The target was the phosphopantetheine binding protein from Actinomycetes.

Target sequence: MWDEQFEELLRRYLPFLSPEDPIEGDTRLRDFGLDSLGMVELLAQLEAAYDVRFVDDALTLETFETPDVLWKTLQSFK

Starting nanobody, numbered sequentially along the chain: QVQLVESGGALVQPGGSLRLSCAASGFTFSLGIMRWYRQAPGKEREWVAGILLSINLPSYEDSVKGRFTISRDDARNTVYLQMNSLKPEDTAVYYCAKITIDEDGNWETYWGQGTQVTVSS

The predicted pose of the binder on its target:
């Protein structure tokens, strides 16, 4: 569903996920080590890579809960 | 808590330069994203530039690339926006903002009060 660039960026911020393990759409990102610093950095990396700006309404705990939610939010900005 | 104070706005002629400052206080400066926005009369606020502080990663809106440069001084907890080759369409109130996450994991955005930049003959 998401592209390789999204997956590569996401894996950078999931230190508890083995490189061999798949990322699934319902993977709980915080369970695999995405912390507050990681969320801020991931946000900035996604904004740069996809040339978007997350607006305040998109900046919620739920947005960074799973790859599916994050990807859908990212795609909503075009 | 977090406070942001912009300065450096002025009246300049087309082709001129200005450096804006955004001084931050109330927390460790090196964490979060600093952004510059601008709002011209009768228009929506628009993003201009940003920097991810932890790895010094800048980004720019297309219309300012090559003319504006974002930089920082960690010792003074300050982010700068160097604006060169200014045009009348750059006229706006410029705001800095900081995006971070609090102890409870909630996103926070802090805003400064703005500084007026006017580019006119």
């Amino acid at each position: 569903m998401w592209d390789e660039q999204f997956e590569e960026l996401l894996r950078r911020y999931l230190p508890f996920l083995s490189p061999e393990d798949p990322i699934e759409g319902d993977t709980r990102l915080r369970d695999f080590g995405l912390d507050s610093l990681g969320m801020v950095e991931l946000l900035a990396q996604l904004e740069a890579a996809y040339d978007v700006r997350f607006v305040d309404d998109a900046l919620t705990l739920e947005t960074f809960e799973t790859p599916d939610v994050l990807w859908k939010t990212l795609q909503s900005f075009k | 808590q977090v406070q942001l104070v912009e300065s450096g706005g002025a009246l300049v002629q087309p082709g001129g330069s200005l450096r804006l400052s955004c001084a931050a206080s109330g927390f460790t400066f090196s964490l979060g994203i600093m952004r510059w926005y601008r709002q011209a009369p009768g228009k929506e606020r628009e993003w201009v530039a940003g920097i991810l502080l932890s790895i010094n990663l800048p980004s720019y809106e297309d219309s300012v690339k090559g003319r504006f440069t974002i930089s920082r001084d960690d010792a003074r907890n300050t982010v700068y926006l160097q604006m060169n080759s200014l045009k009348p369409e750059d006229t706006a109130v410029y705001y800095c903002a900081k995006i971070t996450i609090d102890e409870d994991g909630n996103w926070e955005t802090y805003w400064g009060q703005g500084t007026q930049v006017t580019v006119s003959s």

All structures and outcomes here were computed rather than measured, so every statement about binding is a prediction.

When R35M and I101Y were introduced, the predicted complex was far weaker. The binder's R35 had formed a salt bridge with the target's E47, and I101 had rested on target residues S36, M39 and V40. This candidate could not be placed reliably, so the lost charge and the bulkier ring were only possible causes. The starting sequence remained the working design.

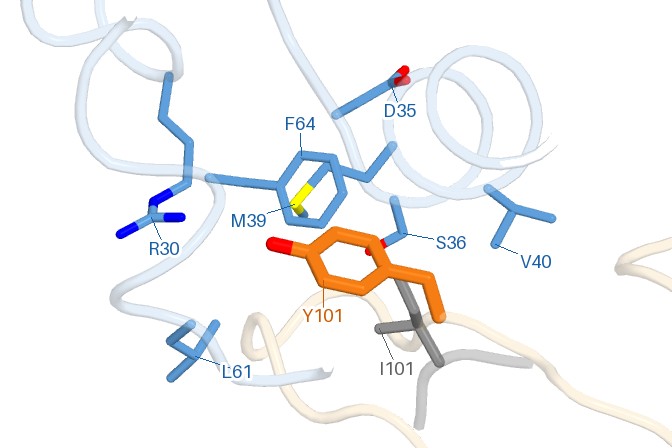
I101Y laid onto the earlier pose, with the old side chain gray, the new one orange and target residues, including S36, M39 and V40, blue. In every panel, a dashed line is a polar contact in that particular model; a bond that most other predictions lack is treated as absent in the text.

Next came L52Q with L57V, predicted to bind about as tightly as the working design. Glutamine kept only A44 of leucine's target partners V40, E41 and A44, while position 57 stayed peripheral. The binder's I33 lost contacts as its L31 and R35 gained some, perhaps in compensation. Neither substitution was kept.

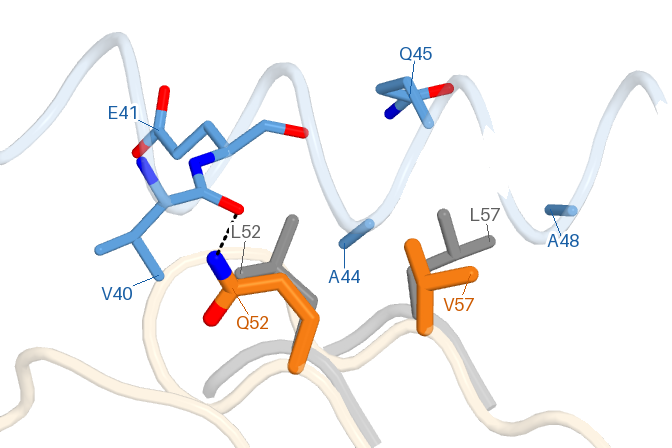
L52Q and L57V beside the target's V40, E41, A44, Q45 and A48.

The binder bearing L31F and L57N was predicted to engage the target more tightly, and became the working design. L31 had only grazed the target's L37, whereas phenylalanine lay against S36, L37 and V40. The binder's N57 made no lasting contact, so the ring covering this largely nonpolar helical patch was the likelier contributor, though it was not tested alone.

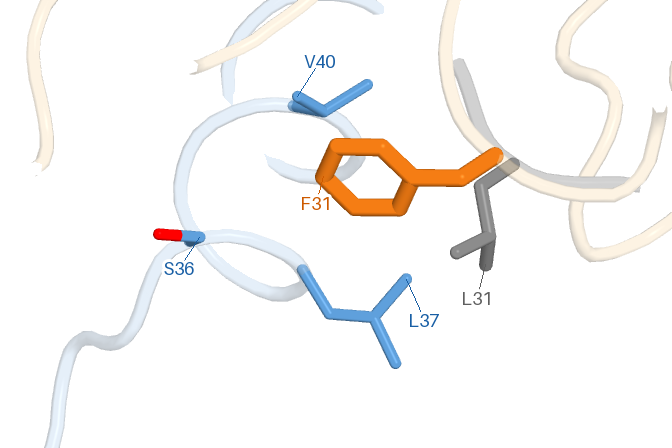
L31F with the target's S36, L37 and V40.

The I55R and G105L mutant was expected to bind more avidly, and both substitutions were carried forward. Where isoleucine had brushed the target's E41, arginine lay along it and formed a salt bridge. Leucine gave position 105 a side chain that reached the target's S36 and L61. Charge pairing, added packing or both could have helped.

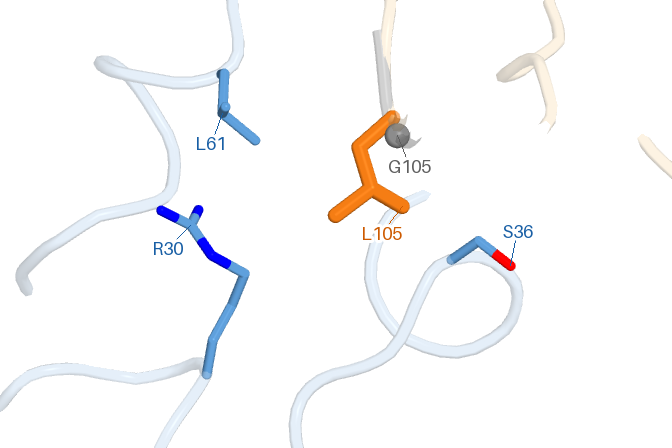
G105L with the target's R30, S36 and L61.

With N57Q and W107V, the modelled complex was far weaker, and the pair was dropped. The binder's W107 had spanned the target's M39, V40, L43, L59, T60 and F64, but valine reached only L59 and T60. The binder's T109 also lost its hydrogen bond to target D56. New hydrogen bonds, including one from Q57 to the target's Q45, apparently could not replace that broad hydrophobic cover.

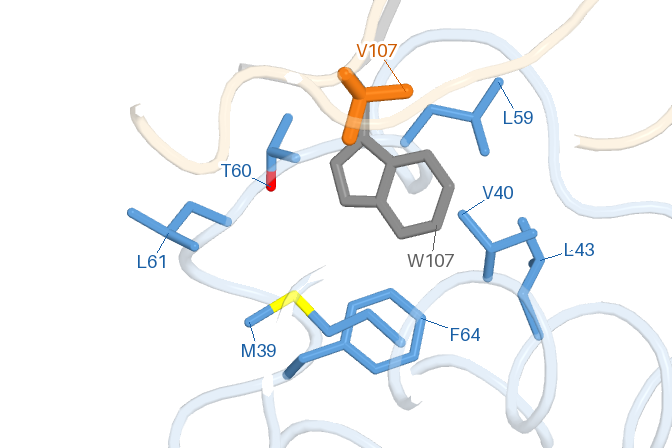
W107V among the target's M39, V40, L43, L59, T60 and F64.

The next candidate, N57L with E108K, was computed to be a tighter binder and became the working design. The restored leucine merely skimmed the target's Q45, as asparagine had, and neither residue at 108 held a steady contact. The binder's S54 and L105 even lost some packing. The contacts did not explain this gain.

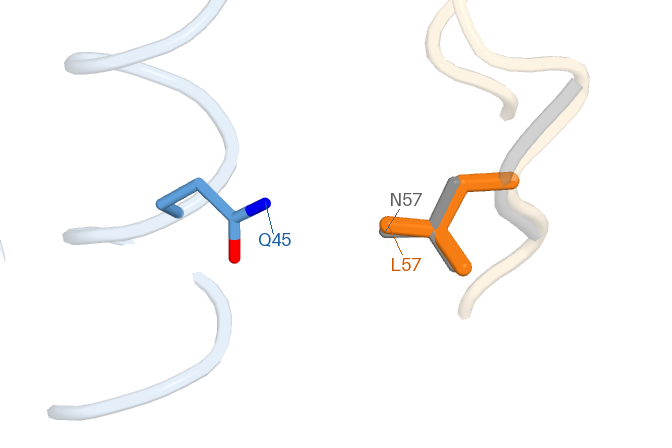
N57L beside the target's Q45.

The binder carrying G32P and R55K engaged the target far less tightly in the prediction and was set aside. Lysine kept the positive charge but lost arginine's salt bridge and packing with the target's E41. Proline pressed on target L37 and V40, while the neighbouring binder residue F31 lost its hold on S36 and V40. Replacing flexible glycine may have distorted that loop.

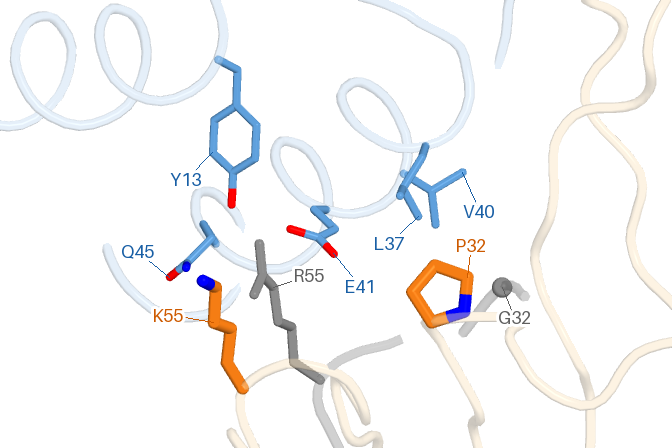
R55K and G32P with the target's Y13, L37, V40, E41 and Q45.

The W107L and T109H mutant was expected to bind far less avidly and was not kept. Leucine retained only the target's L59 and F64, and could not reproduce tryptophan's hydrogen bond to the T60 backbone. Histidine met target L59 but gave up threonine's hydrogen bond to D56. Nonpolar cover and polar anchoring thus diminished together.

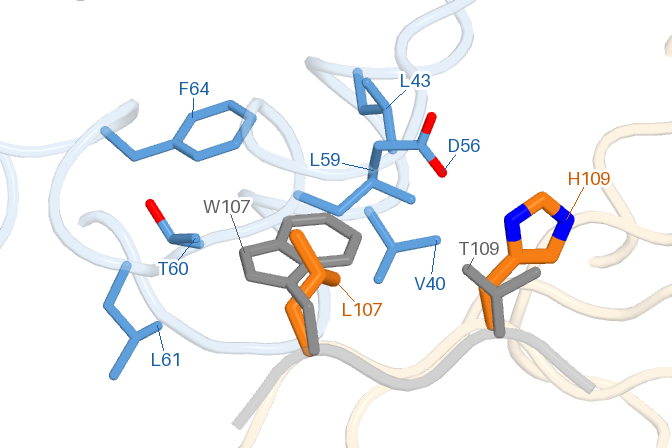
W107L and T109H near the target's D56, L59, T60 and F64.

When I99W and T109N were introduced, the computed complex was far weaker, leaving the working design unchanged. Tryptophan, like isoleucine, packed only against the target's L59, and asparagine kept the hydrogen bond to target D56 without the packing. The binder's L105 and W107 lost packing on target L61 and T60, respectively, suggesting that the CDR3 loop had shifted, perhaps to accommodate the extra bulk.

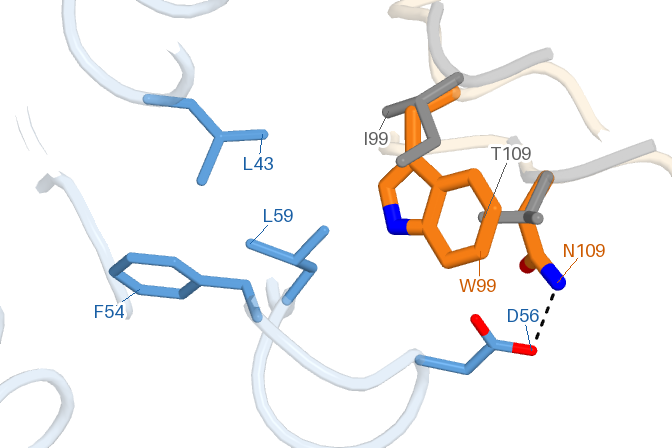
I99W and T109N with the target's L43, F54, D56 and L59.

F31Y with R35Q came next, giving a looser predicted binder that was discarded. Tyrosine held the target's L37 and V40 but not S36. Neutral glutamine scarcely reached the target's E47 and R53, where arginine had made a salt bridge and a packing contact. The missing charge pair seemed the larger loss, though the two effects were not separated.

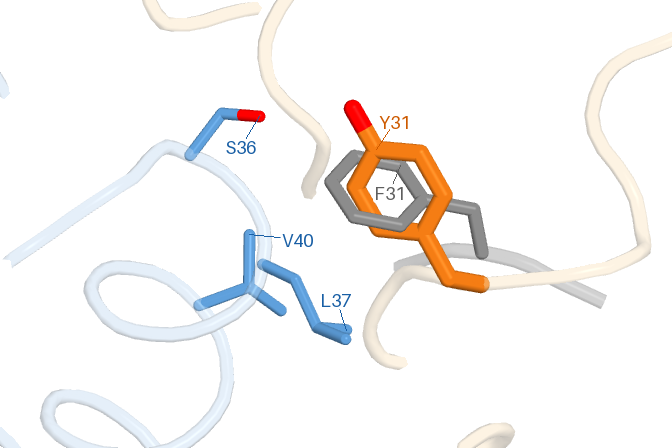
F31Y beside the target's S36, L37 and V40.

The binder bearing S54I and I99V was predicted to engage less tightly, and neither substitution was retained. Isoleucine touched the target's L37 and E41 but had no hydroxyl to donate serine's hydrogen bond to E41. The shorter valine drew back from target L59. Either could have outweighed the extra packing gained by the binder's L105.

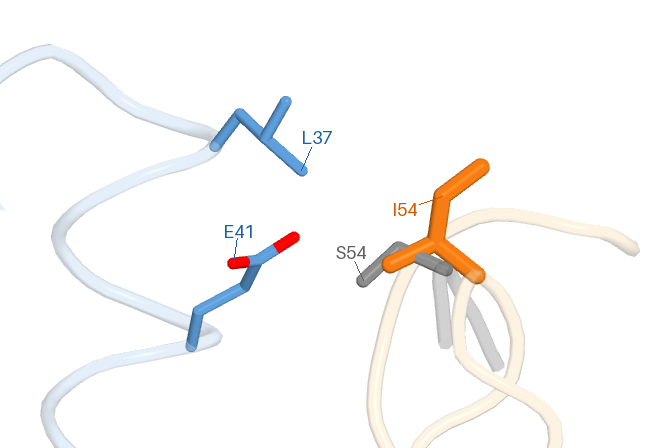
S54I with the target's L37 and E41.

The S54N and I101G mutant was expected to bind far less avidly and was dropped. Asparagine preserved the hydrogen bond to the target's E41, but glycine left target S36, M39 and V40 almost untouched, and the binder's T109 let go of target D56. A cavity and a more flexible CDR3 were plausible explanations.

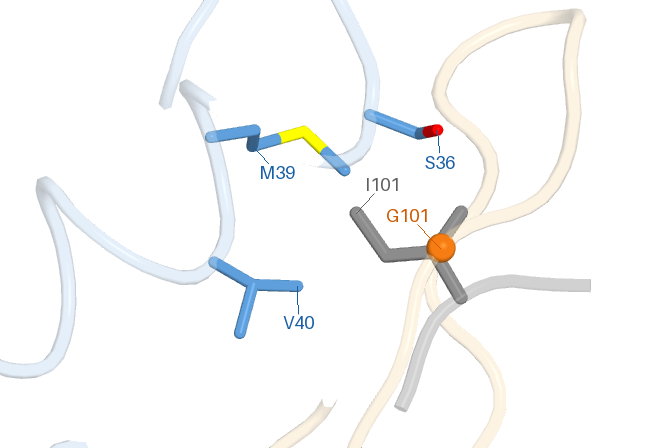
I101G with the target's S36, M39 and V40.

With L105G and W107F in place, the predicted complex was weaker, so the working design stood. Glycine surrendered the packing on the target's L61. Phenylalanine kept target M39, L59, T60 and F64 but lost V40, L43 and the backbone hydrogen bond. The decline was milder than in candidates with valine or leucine at 107, consistent with a ring partly replacing tryptophan, although the accompanying substitutions differed.

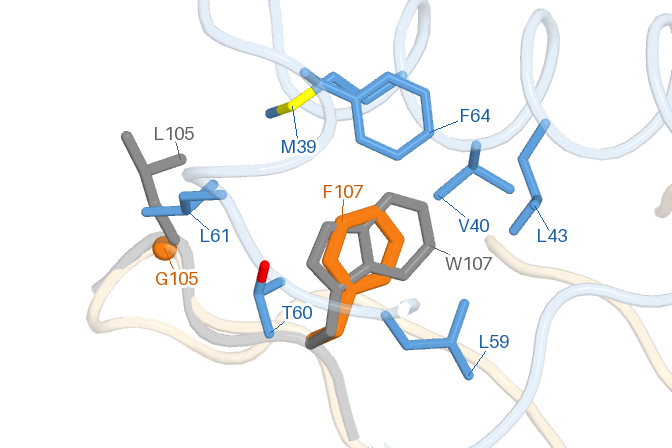
W107F and L105G among the target's M39, V40, L43, L59, T60, L61 and F64.

The following candidate combined G32N and R35L, and was computed to be a far looser binder. It had no dependable bound arrangement and was rejected. Leucine could not supply arginine's salt bridge to the target's E47, and asparagine may have crowded the spot where glycine approached target V40.

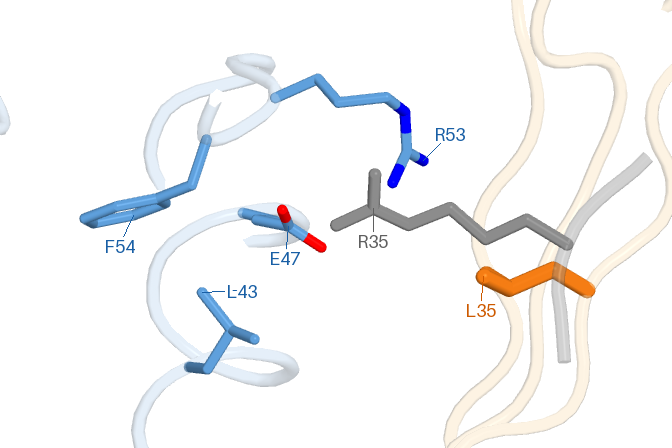
R35L with the target's L43, E47, R53 and F54.

The binder with I33M and W107H was predicted to engage far less tightly and was also rejected. Its placement was too uncertain to read new contacts. I33 had sat on the target's V40, L43 and A44, overlapping the patch under W107, so a flexible methionine and a smaller, more polar histidine may both have disturbed the hydrophobic centre.

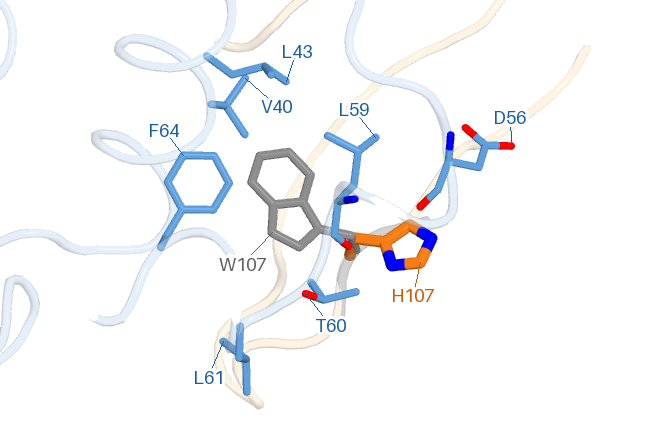
W107H near the target's V40, L43, L59, T60 and F64.

The R35K and I101V mutant was expected to bind much as the working design did, and was not adopted. Lysine maintained the salt bridge to the target's E47, and valine still covered target S36, M39 and V40. These conservative substitutions were probably tolerated because each preserved its position's main interaction.

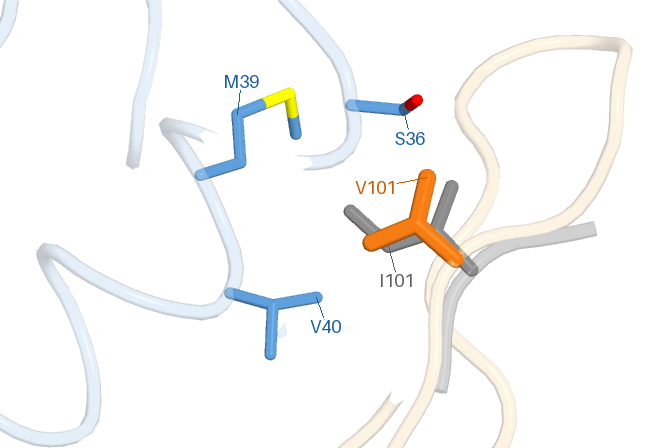
I101V with the target's S36, M39 and V40.

The best design overall was the sixth candidate, which differed from the start by L31F, I55R, G105L and E108K. It was predicted to bind far more tightly than the start, with a confidently modelled interface.

Final sequence: QVQLVESGGALVQPGGSLRLSCAASGFTFSFGIMRWYRQAPGKEREWVAGILLSRNLPSYEDSVKGRFTISRDDARNTVYLQMNSLKPEDTAVYYCAKITIDEDLNWKTYWGQGTQVTVSS

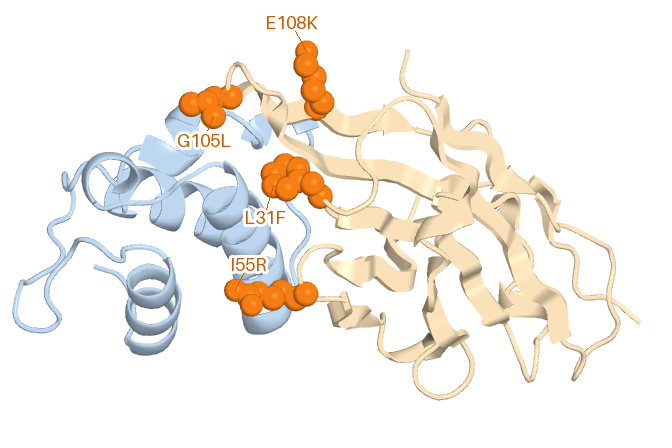
The whole final complex, with the target pale blue, the binder pale orange and side chains that differ from the start as orange spheres.

Against this target, the predictions favor a hydrophobic centre flanked by matched polar groups. Binder position 107 is best served by tryptophan, which spans the target's M39, V40, L43, L59 and F64 and hydrogen bonds to the T60 backbone. Medium-sized aliphatic side chains at binder positions 33, 52, 99, 101 and 105 extend that cover, along with phenylalanine at 31, although 52 tolerated glutamine in one pairing.

Around this centre, the favored binder offers arginine or lysine at 35 to the target's E47, arginine at 55 and a hydrogen bond donor at 54 to its E41, and threonine at 109 to its D56. The binder's L57 and K108 belong to the best design without a clear contact role.

Because substitutions came in pairs, the cautions are inferences. The predictions argue against neutralizing binder position 35, shrinking W107, replacing G32, putting glycine at 101, or placing large aromatic rings at 99 or 101.